Reshaping a Minibinder for a LexA DNA-Binding Domain Protein

Our target is a bacterial LexA repressor DNA-binding domain-containing protein.

Here is its sequence: MDCKNKCGGSKKALTEEQKKVLKAMAGLTDPSPCKDIAAAAGLESKSVSCRLRSLKNKGYVDSPQRCRYMITEAGRSAAADAE

And here is the starting minibinder: GIEMLRILINRARKVKDIEKFKEIAKIFVENAKEFYGLLDENDKDKLEEVYIYAYYGDDDDDDDESEDSRERYRKEIYGIMLDLYEAVKKKVNQ

A model of the two together, with the target as the first chain:
């Protein structure tokens, strides 16, 4: 099978900004707009927007409402591993 | 005016070129700003997201983003623009 070889699936590839965003989101209880996540992470909204898109593609972030984002179970595990 | 927003929505719906779509999104944001005082907080958040996309927004070089992923995001931005147009249209017609 193709698989689990070392294709792009290694999650050690999270950038420092991706880690900061994900960790900040682990502390938020409700789906939050990009600006609130940026404030929690200490980053600019424009940087966070790109990271949210990337994290969503990885399955670590979900967008249950337009312009609102929340961490997934996989995201919580990834945030814990990045500490 | 609102007629410009309508024209831009119609053009954005038909465009598949990312560069041209971003150009339309920029013009949309600049025209939507005149209605800022009519927008509720959710719609203001929507405007901000389109603004970031239009001016800063889809350079995800390090994560090797697929063309399918870029296309989904462009369609999401189009949906947000349509929501904004509908919100402005409703407020103006009141």
């Amino acid at each position: 099978m193709d698989c689990k070889n070392k294709c792009g699936g290694s999650k050690k590839a999270l950038t420092e900004e991706q880690k900061k965003v994900l960790k900040a989101m682990a502390g938020l209880t409700d789906p939050s707009p990009c600006k609130d996540i940026a404030a929690a992470a200490g980053l600019e909204s424009k940087s966070v927007s790109c990271r949210l898109r990337s994290l969503k593609n990885k399955g670590y972030v979900d967008s249950p409402q337009r312009c609102r984002y929340m961490i997934t179970e996989a995201g919580r595990s990834a945030a814990a591993d990045a500490e | 005016g609102i007629e410009m927003l309508r024209i831009l929505i119609n053009r954005a719906r038909k465009v598949k070129d990312i560069e041209k779509f971003k150009e339309i999104a920029k013009i949309f944001v600049e025209n939507a700003k005149e209605f800022y005082g009519l927008l509720d907080e959710n719609d203001k958040d929507k405007l901000e997201e389109v603004y970031i996309y239009a001016y800063y927004g889809d350079d995800d070089d390090d994560d090797d983003e697929s063309e399918d992923s870029r296309e989904r995001y462009r369609k999401e931005i189009y949906g947000i623009m349509l929501d904004l147009y509908e919100a402005v249209k409703k407020k103006v017609n009141q």

Every structure and outcome we discuss comes from prediction rather than measurement, and real binding may differ.

We begin with E76D in the binder's fourth helix, which the model says leaves the interface intact. Glu76 has no steady partner, and the shorter aspartate only grazes the target's Lys56 and Arg66. Elsewhere, binder Asp60 loses its hydrogen bond to target Ser54. The starting design remains the incumbent.

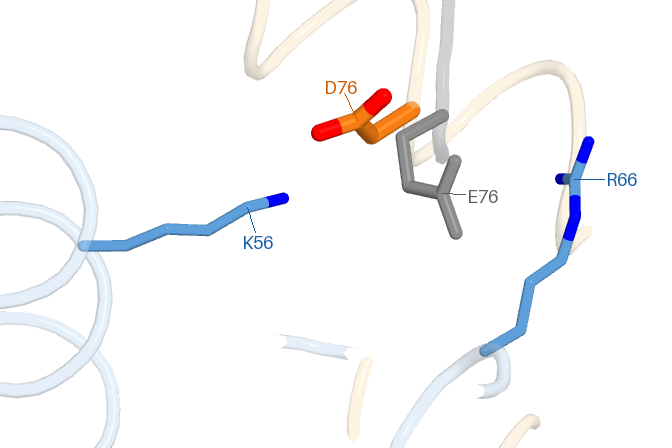
E76D near target Lys56 and Arg66, with the old side chain gray, the new one orange and the target's residues blue. The close-ups each come from a single predicted structure, whose polar contacts are dashed; a bond that most other predictions lack is treated as absent in the text.

For I52Q, in the third helix, the computed result is weaker binding. Ile52 rests against the target's Ser45, Lys46 and Ser49. Glutamine keeps those contacts and adds a hydrogen bond to the Lys46 backbone, which may not repay the cost of partly burying an amide. We keep isoleucine.

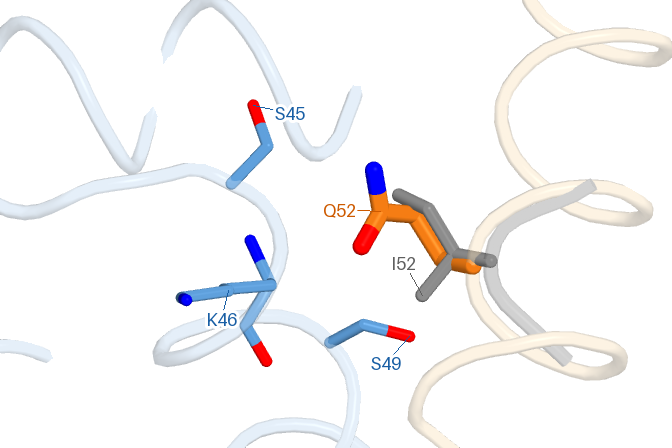
I52Q beside target Ser45, Lys46 and Ser49.

If we introduce D60Y and Y73N together, binding is predicted to stay about the same. In the loop between the third and fourth helices, Tyr60 gives up the aspartate's bond to target Ser54 and finds no steady partner. Asn73 lies against target Arg53, as the tyrosine did. The incumbent stays.

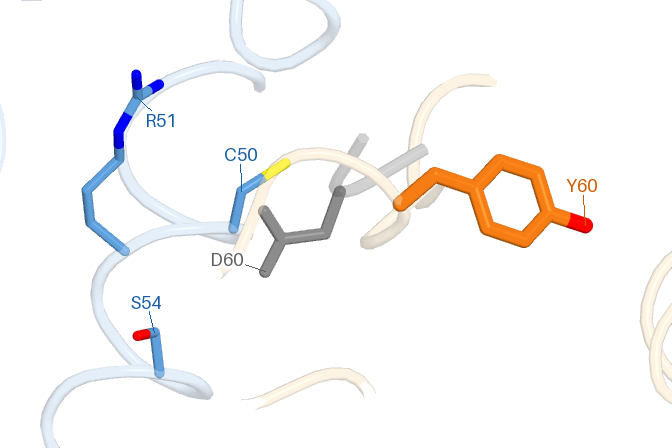
D60Y with target Cys50, Arg51 and Ser54.

Should we adopt D83S, in the fourth helix, the target is expected to be held equally tightly. Serine trades a salt bridge with target Arg66 for a glancing touch, while binder Asp62 takes over from Asp60 in bonding to target Ser54. The bridge seems dispensable here, but the mutant offers no gain and we leave it.

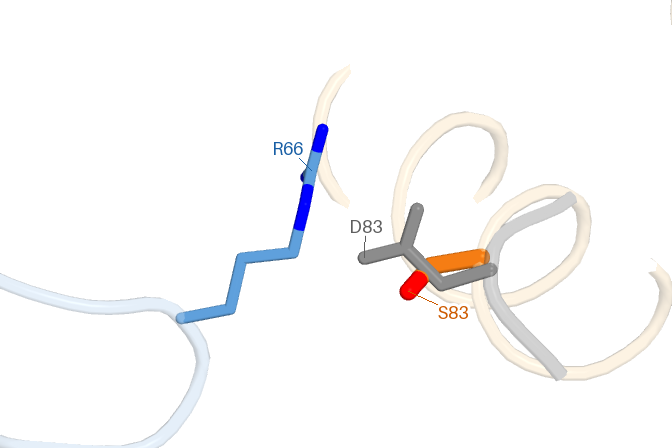
D83S next to target Arg66.

Predicted binding after G57A in the loop and R70K in the fourth helix is on par with the incumbent's. Both original residues only brush target Arg53, and neither replacement makes a steady contact, so there is probably little to lose. The Asp60 bond to target Ser54 disappears again. We keep neither change.

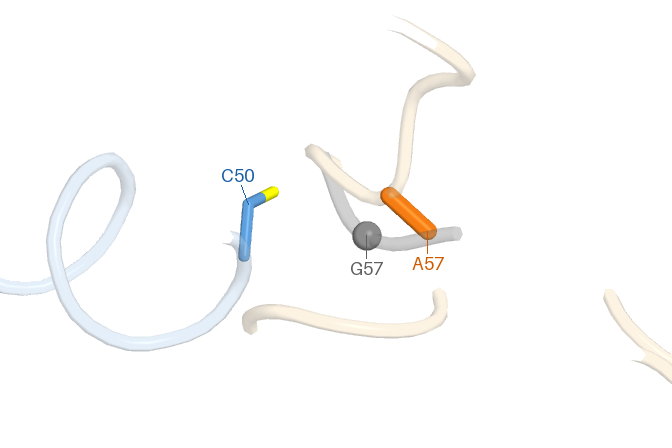
G57A near target Cys50.

With D45K, in the third helix, the modelled complex seems far more loosely bound. Asp45 forms salt bridges with the target's Lys35 and Arg68, and lysine would set a positive charge against both. Repulsion is the likely cause, though the model finds no trustworthy arrangement for us to inspect. Aspartate stays.

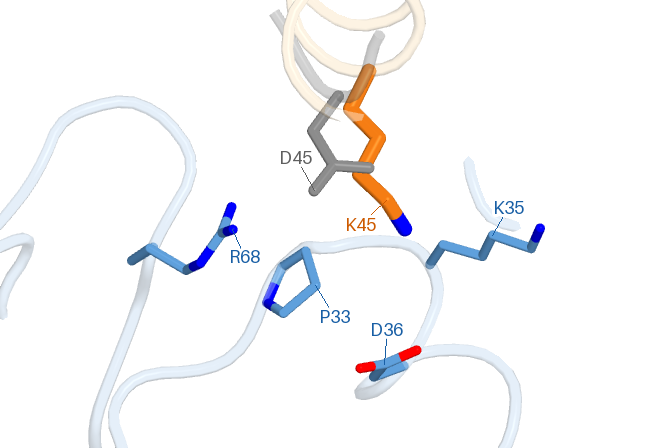
D45K with target Pro33, Lys35, Asp36 and Arg68.

The model says that E41D in the third helix, combined with Y73E, weakens the interface. Asp41 loses the glutamate's faint touch on target Lys35, and the Asp60 bond to target Ser54 goes too. Glu73 still lies against target Arg53 and even adds a salt bridge, so an extra charge pair is no guarantee of improvement. We cannot divide the blame, and both are dropped.

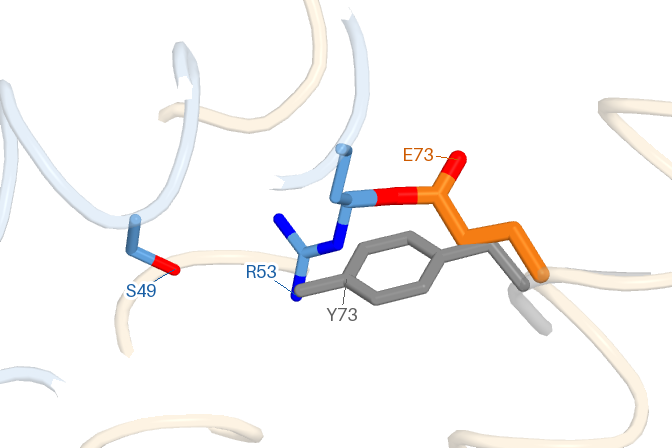
Y73E beside target Ser49 and Arg53.

For I52R with S69L, the computation gives essentially unaltered binding. Arg52 keeps the isoleucine's contacts and also reaches target Cys34, perhaps because its long hydrocarbon stem can do similar work. In the fourth helix, Leu69 leans on target Asn57 where serine made a hydrogen bond, and Asp60 again lets go of target Ser54. The incumbent is unchanged.

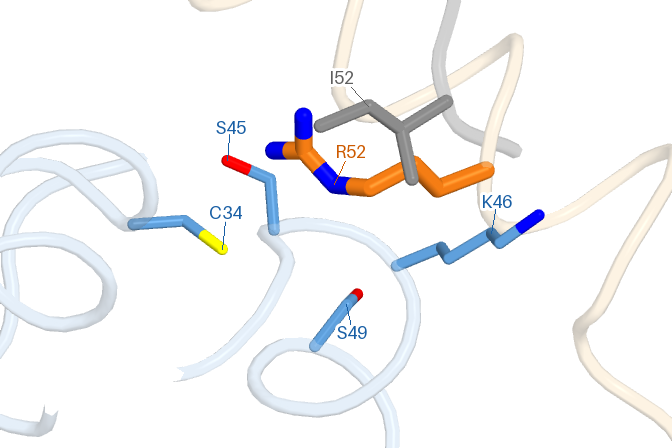
I52R among target Cys34, Ser45, Lys46 and Ser49.

If D60Y is paired with I80T, in the fourth helix, binding is predicted to improve. This time Tyr60 settles against target Arg53, in place of the aspartate's bond to Ser54. Where Ile80 touched target Cys67, Thr80 packs against Arg66 and hydrogen-bonds to it.

The binder's loop also gains contacts: Asp59 makes a backbone hydrogen bond with target Arg53, and Asp61 a hydrogen bond with Gln18 and a salt bridge with Arg51. These apparently outweigh the lost bonds from binder Ser69 to target Asn57 and from the Gly79 backbone to target Arg66. Since D60Y gave no gain alongside Y73N, we credit only the pair. This mutant becomes the incumbent.

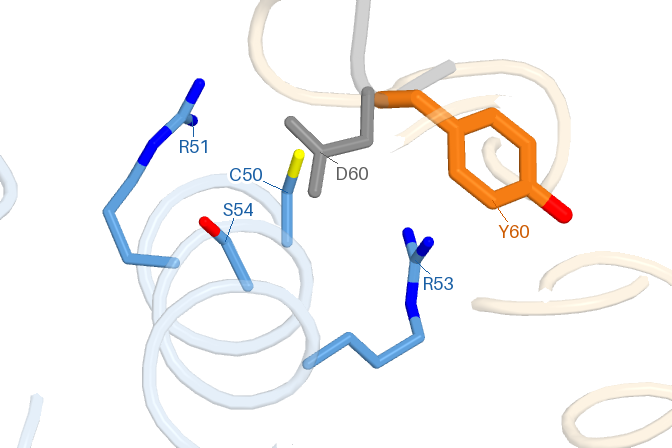
D60Y with target Cys50, Arg51, Arg53 and Ser54.

Should we now make Y60G, the model expects the target to be held more weakly. Glycine gives up the packing on target Arg53 and just skims Cys50 and Arg51. Its neighbors suffer too: Asp59 loses its bond to target Arg53, Asp61 its packing on Ser54, and Asp64 its bond to Asn57. That suggests the tyrosine helps position the loop, which glycine would leave more flexible. We retain Tyr60.

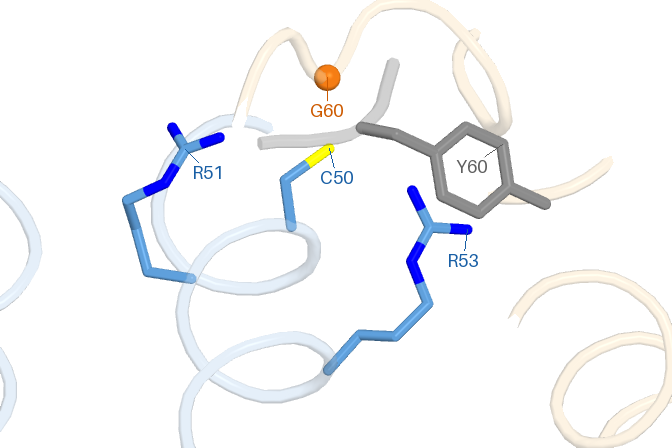
Y60G near target Cys50, Arg51 and Arg53.

Predicted binding after K46M, in the binder's third helix, is better than the incumbent's. The lysine packs against target Cys67, while methionine covers both Cys67 and Arg66. A flexible, uncharged chain plausibly fits better beside the target's arginines than another positive charge does. We carry Met46 forward in the new incumbent.

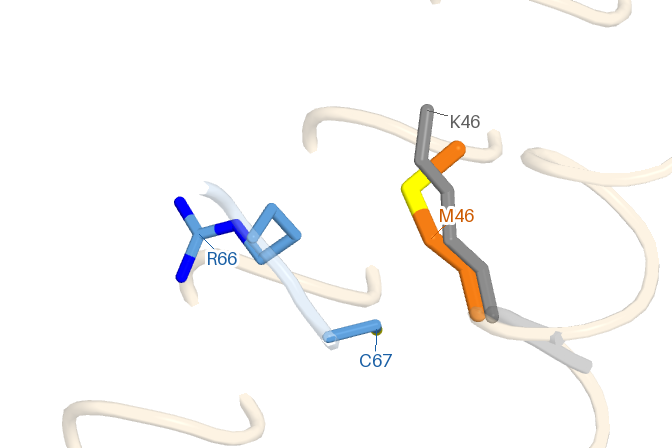
K46M against target Arg66 and Cys67.

With N42Q in the third helix and S69A in the fourth, the predicted complex seems more loosely bound. Gln42 preserves the asparagine's hydrogen bond to target Arg68 and adds one to the Arg66 backbone. Alanine, like Ser69 by now, hardly meets target Asn57. Binder Glu48 does lose its bond to target Ser45, but the contacts do not clearly explain the decline. We discard both replacements.

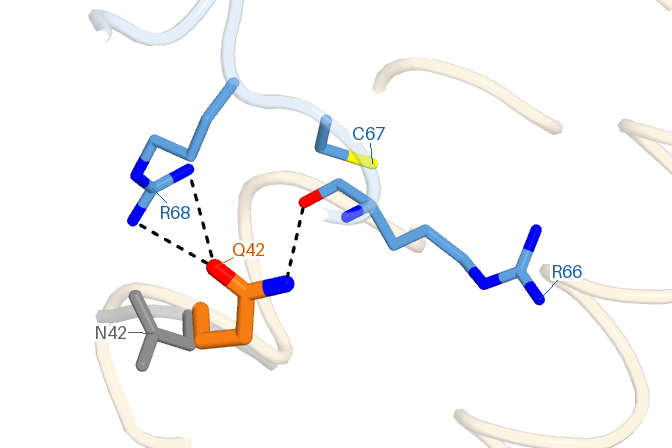
N42Q beside target Arg66, Cys67 and Arg68.

The model says Y56V, in the third helix, weakens the interface. Valine still touches target Lys46, as the tyrosine does, but contacts slip along the helix: binder Asp45 comes away from target Pro33, and Glu48 and Ile52 from target Ser45. The large ring may help seat the whole helix, and we keep it.

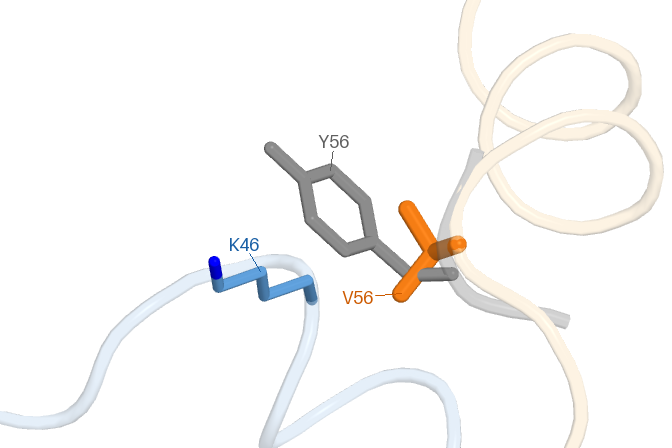
Y56V next to target Lys46.

For the loop replacements D59I and D64Y, we compute much weaker binding. Asp59's backbone bond to target Arg53 gives way to a slight touch on Cys50. Asp64 lies against target Ser54 and bonds to Asn57, whereas Tyr64 finds no lasting partner.

The binder shifts, and although its Ser69 regains target Asn57, Asp61 loses its bridge to target Arg51, and Asp45 and Glu48 lose target Pro33 and Ser45 respectively. Removing negative charge opposite such a basic surface is a plausible cause, though we cannot separate the two changes. The incumbent stands.

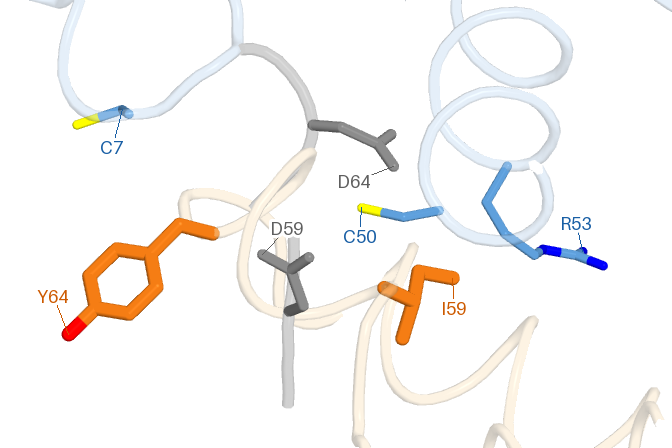
D64Y and D59I near target Cys7, Cys50 and Arg53, with the old binder laid onto the new pose.

If we introduce D61R and D83M, binding is predicted to weaken greatly. Asp61 hydrogen-bonds to target Gln18 and Ser54 and pairs with Arg51, while arginine only grazes Cys50, Arg51 and Arg53. Met83 keeps the packing on target Arg66 but cannot form the salt bridge.

Again the binder moves. Tyr60 picks up target Lys46, Cys50 and Arg51, but Asp59, Asp63 and Asp64 lose contacts with target Arg53, Lys58 and Ser54 respectively. We might suspect the charge reversal, since serine was tolerated at position 83, but that was in an earlier design and neither replacement is tested alone. We take neither.

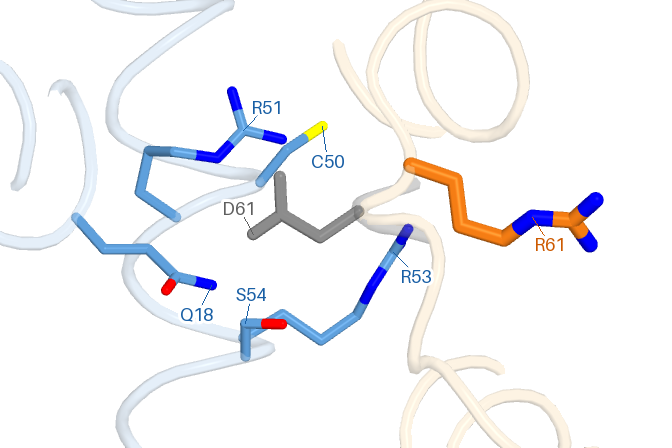
D61R with target Gln18, Cys50, Arg51, Arg53 and Ser54.

Should R72T be adopted, in the fourth helix, the target is expected to be held more weakly. Arg72 hydrogen-bonds to target Asn57, and threonine, probably too short, makes no steady contact. In the loop, Asp63 replaces Asp61 as the hydrogen-bond partner of target Ser54, and Asp64 gains a bridge to target Arg53, evidently without making up the loss. Arginine stays.

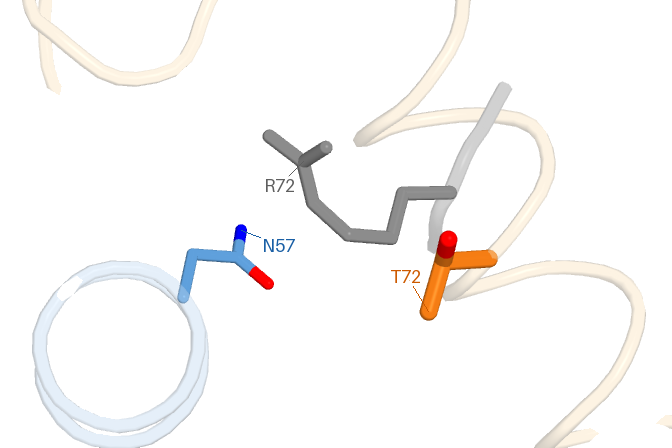
R72T near target Asn57.

The best design overall therefore carries K46M, D60Y and I80T. It is predicted to bind far better than the start, with a confidently modelled interface.

Here is its sequence: GIEMLRILINRARKVKDIEKFKEIAKIFVENAKEFYGLLDENDKDMLEEVYIYAYYGDDYDDDDESEDSRERYRKEIYGTMLDLYEAVKKKVNQ

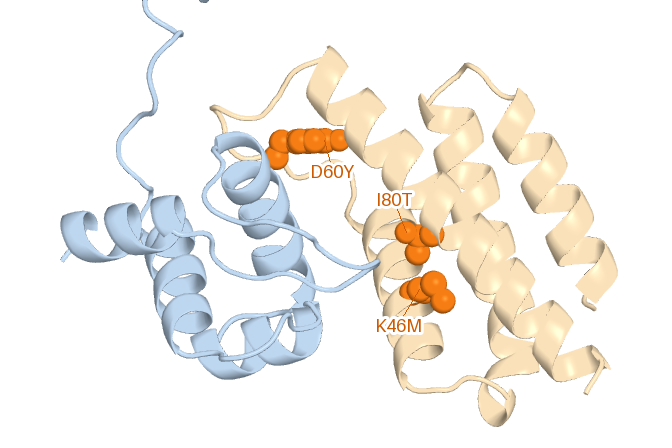
The final complex, with the target pale blue, the binder pale orange and the side chains that differ from the start as orange spheres.

So what does this target want? The predictions favor acidic side chains facing its lysines and arginines. On the binder's third helix, that means Asp45 between target Lys35 and Arg68, supported by Glu41 and Asn42, with Glu48 and Glu49 bonding to target Ser45 and Tyr69. The same helix does well with packing surfaces: uncharged Met46 on target Arg66 and Cys67, Ile52 across Ser45, Lys46 and Ser49, and a large ring at binder position 56.

In the binder's loop, the predictions favor keeping Asp59, Asp61, Asp63 and Asp64 along the target's stretch from Arg51 to Lys58. They also favor tyrosine over glycine at binder position 60, perhaps for shaping the loop, since it is not among the final design's steady contacts. On the fourth helix, a long hydrogen-bond donor, Arg72, reaches target Asn57, Tyr73 meets target Arg53, and Glu76, Thr80 and Asp83 gather around target Arg66, although positions 76 and 83 tolerated change early on.

What the predictions disfavor most is a positive charge at binder position 45, and paired replacements that strip aspartates from the loop. They also argue against glutamine at 52 and smaller side chains at 56, 60 and 72. And they caution us that a new hydrogen bond or salt bridge is no proof of a better design, because contacts elsewhere can give way at the same time.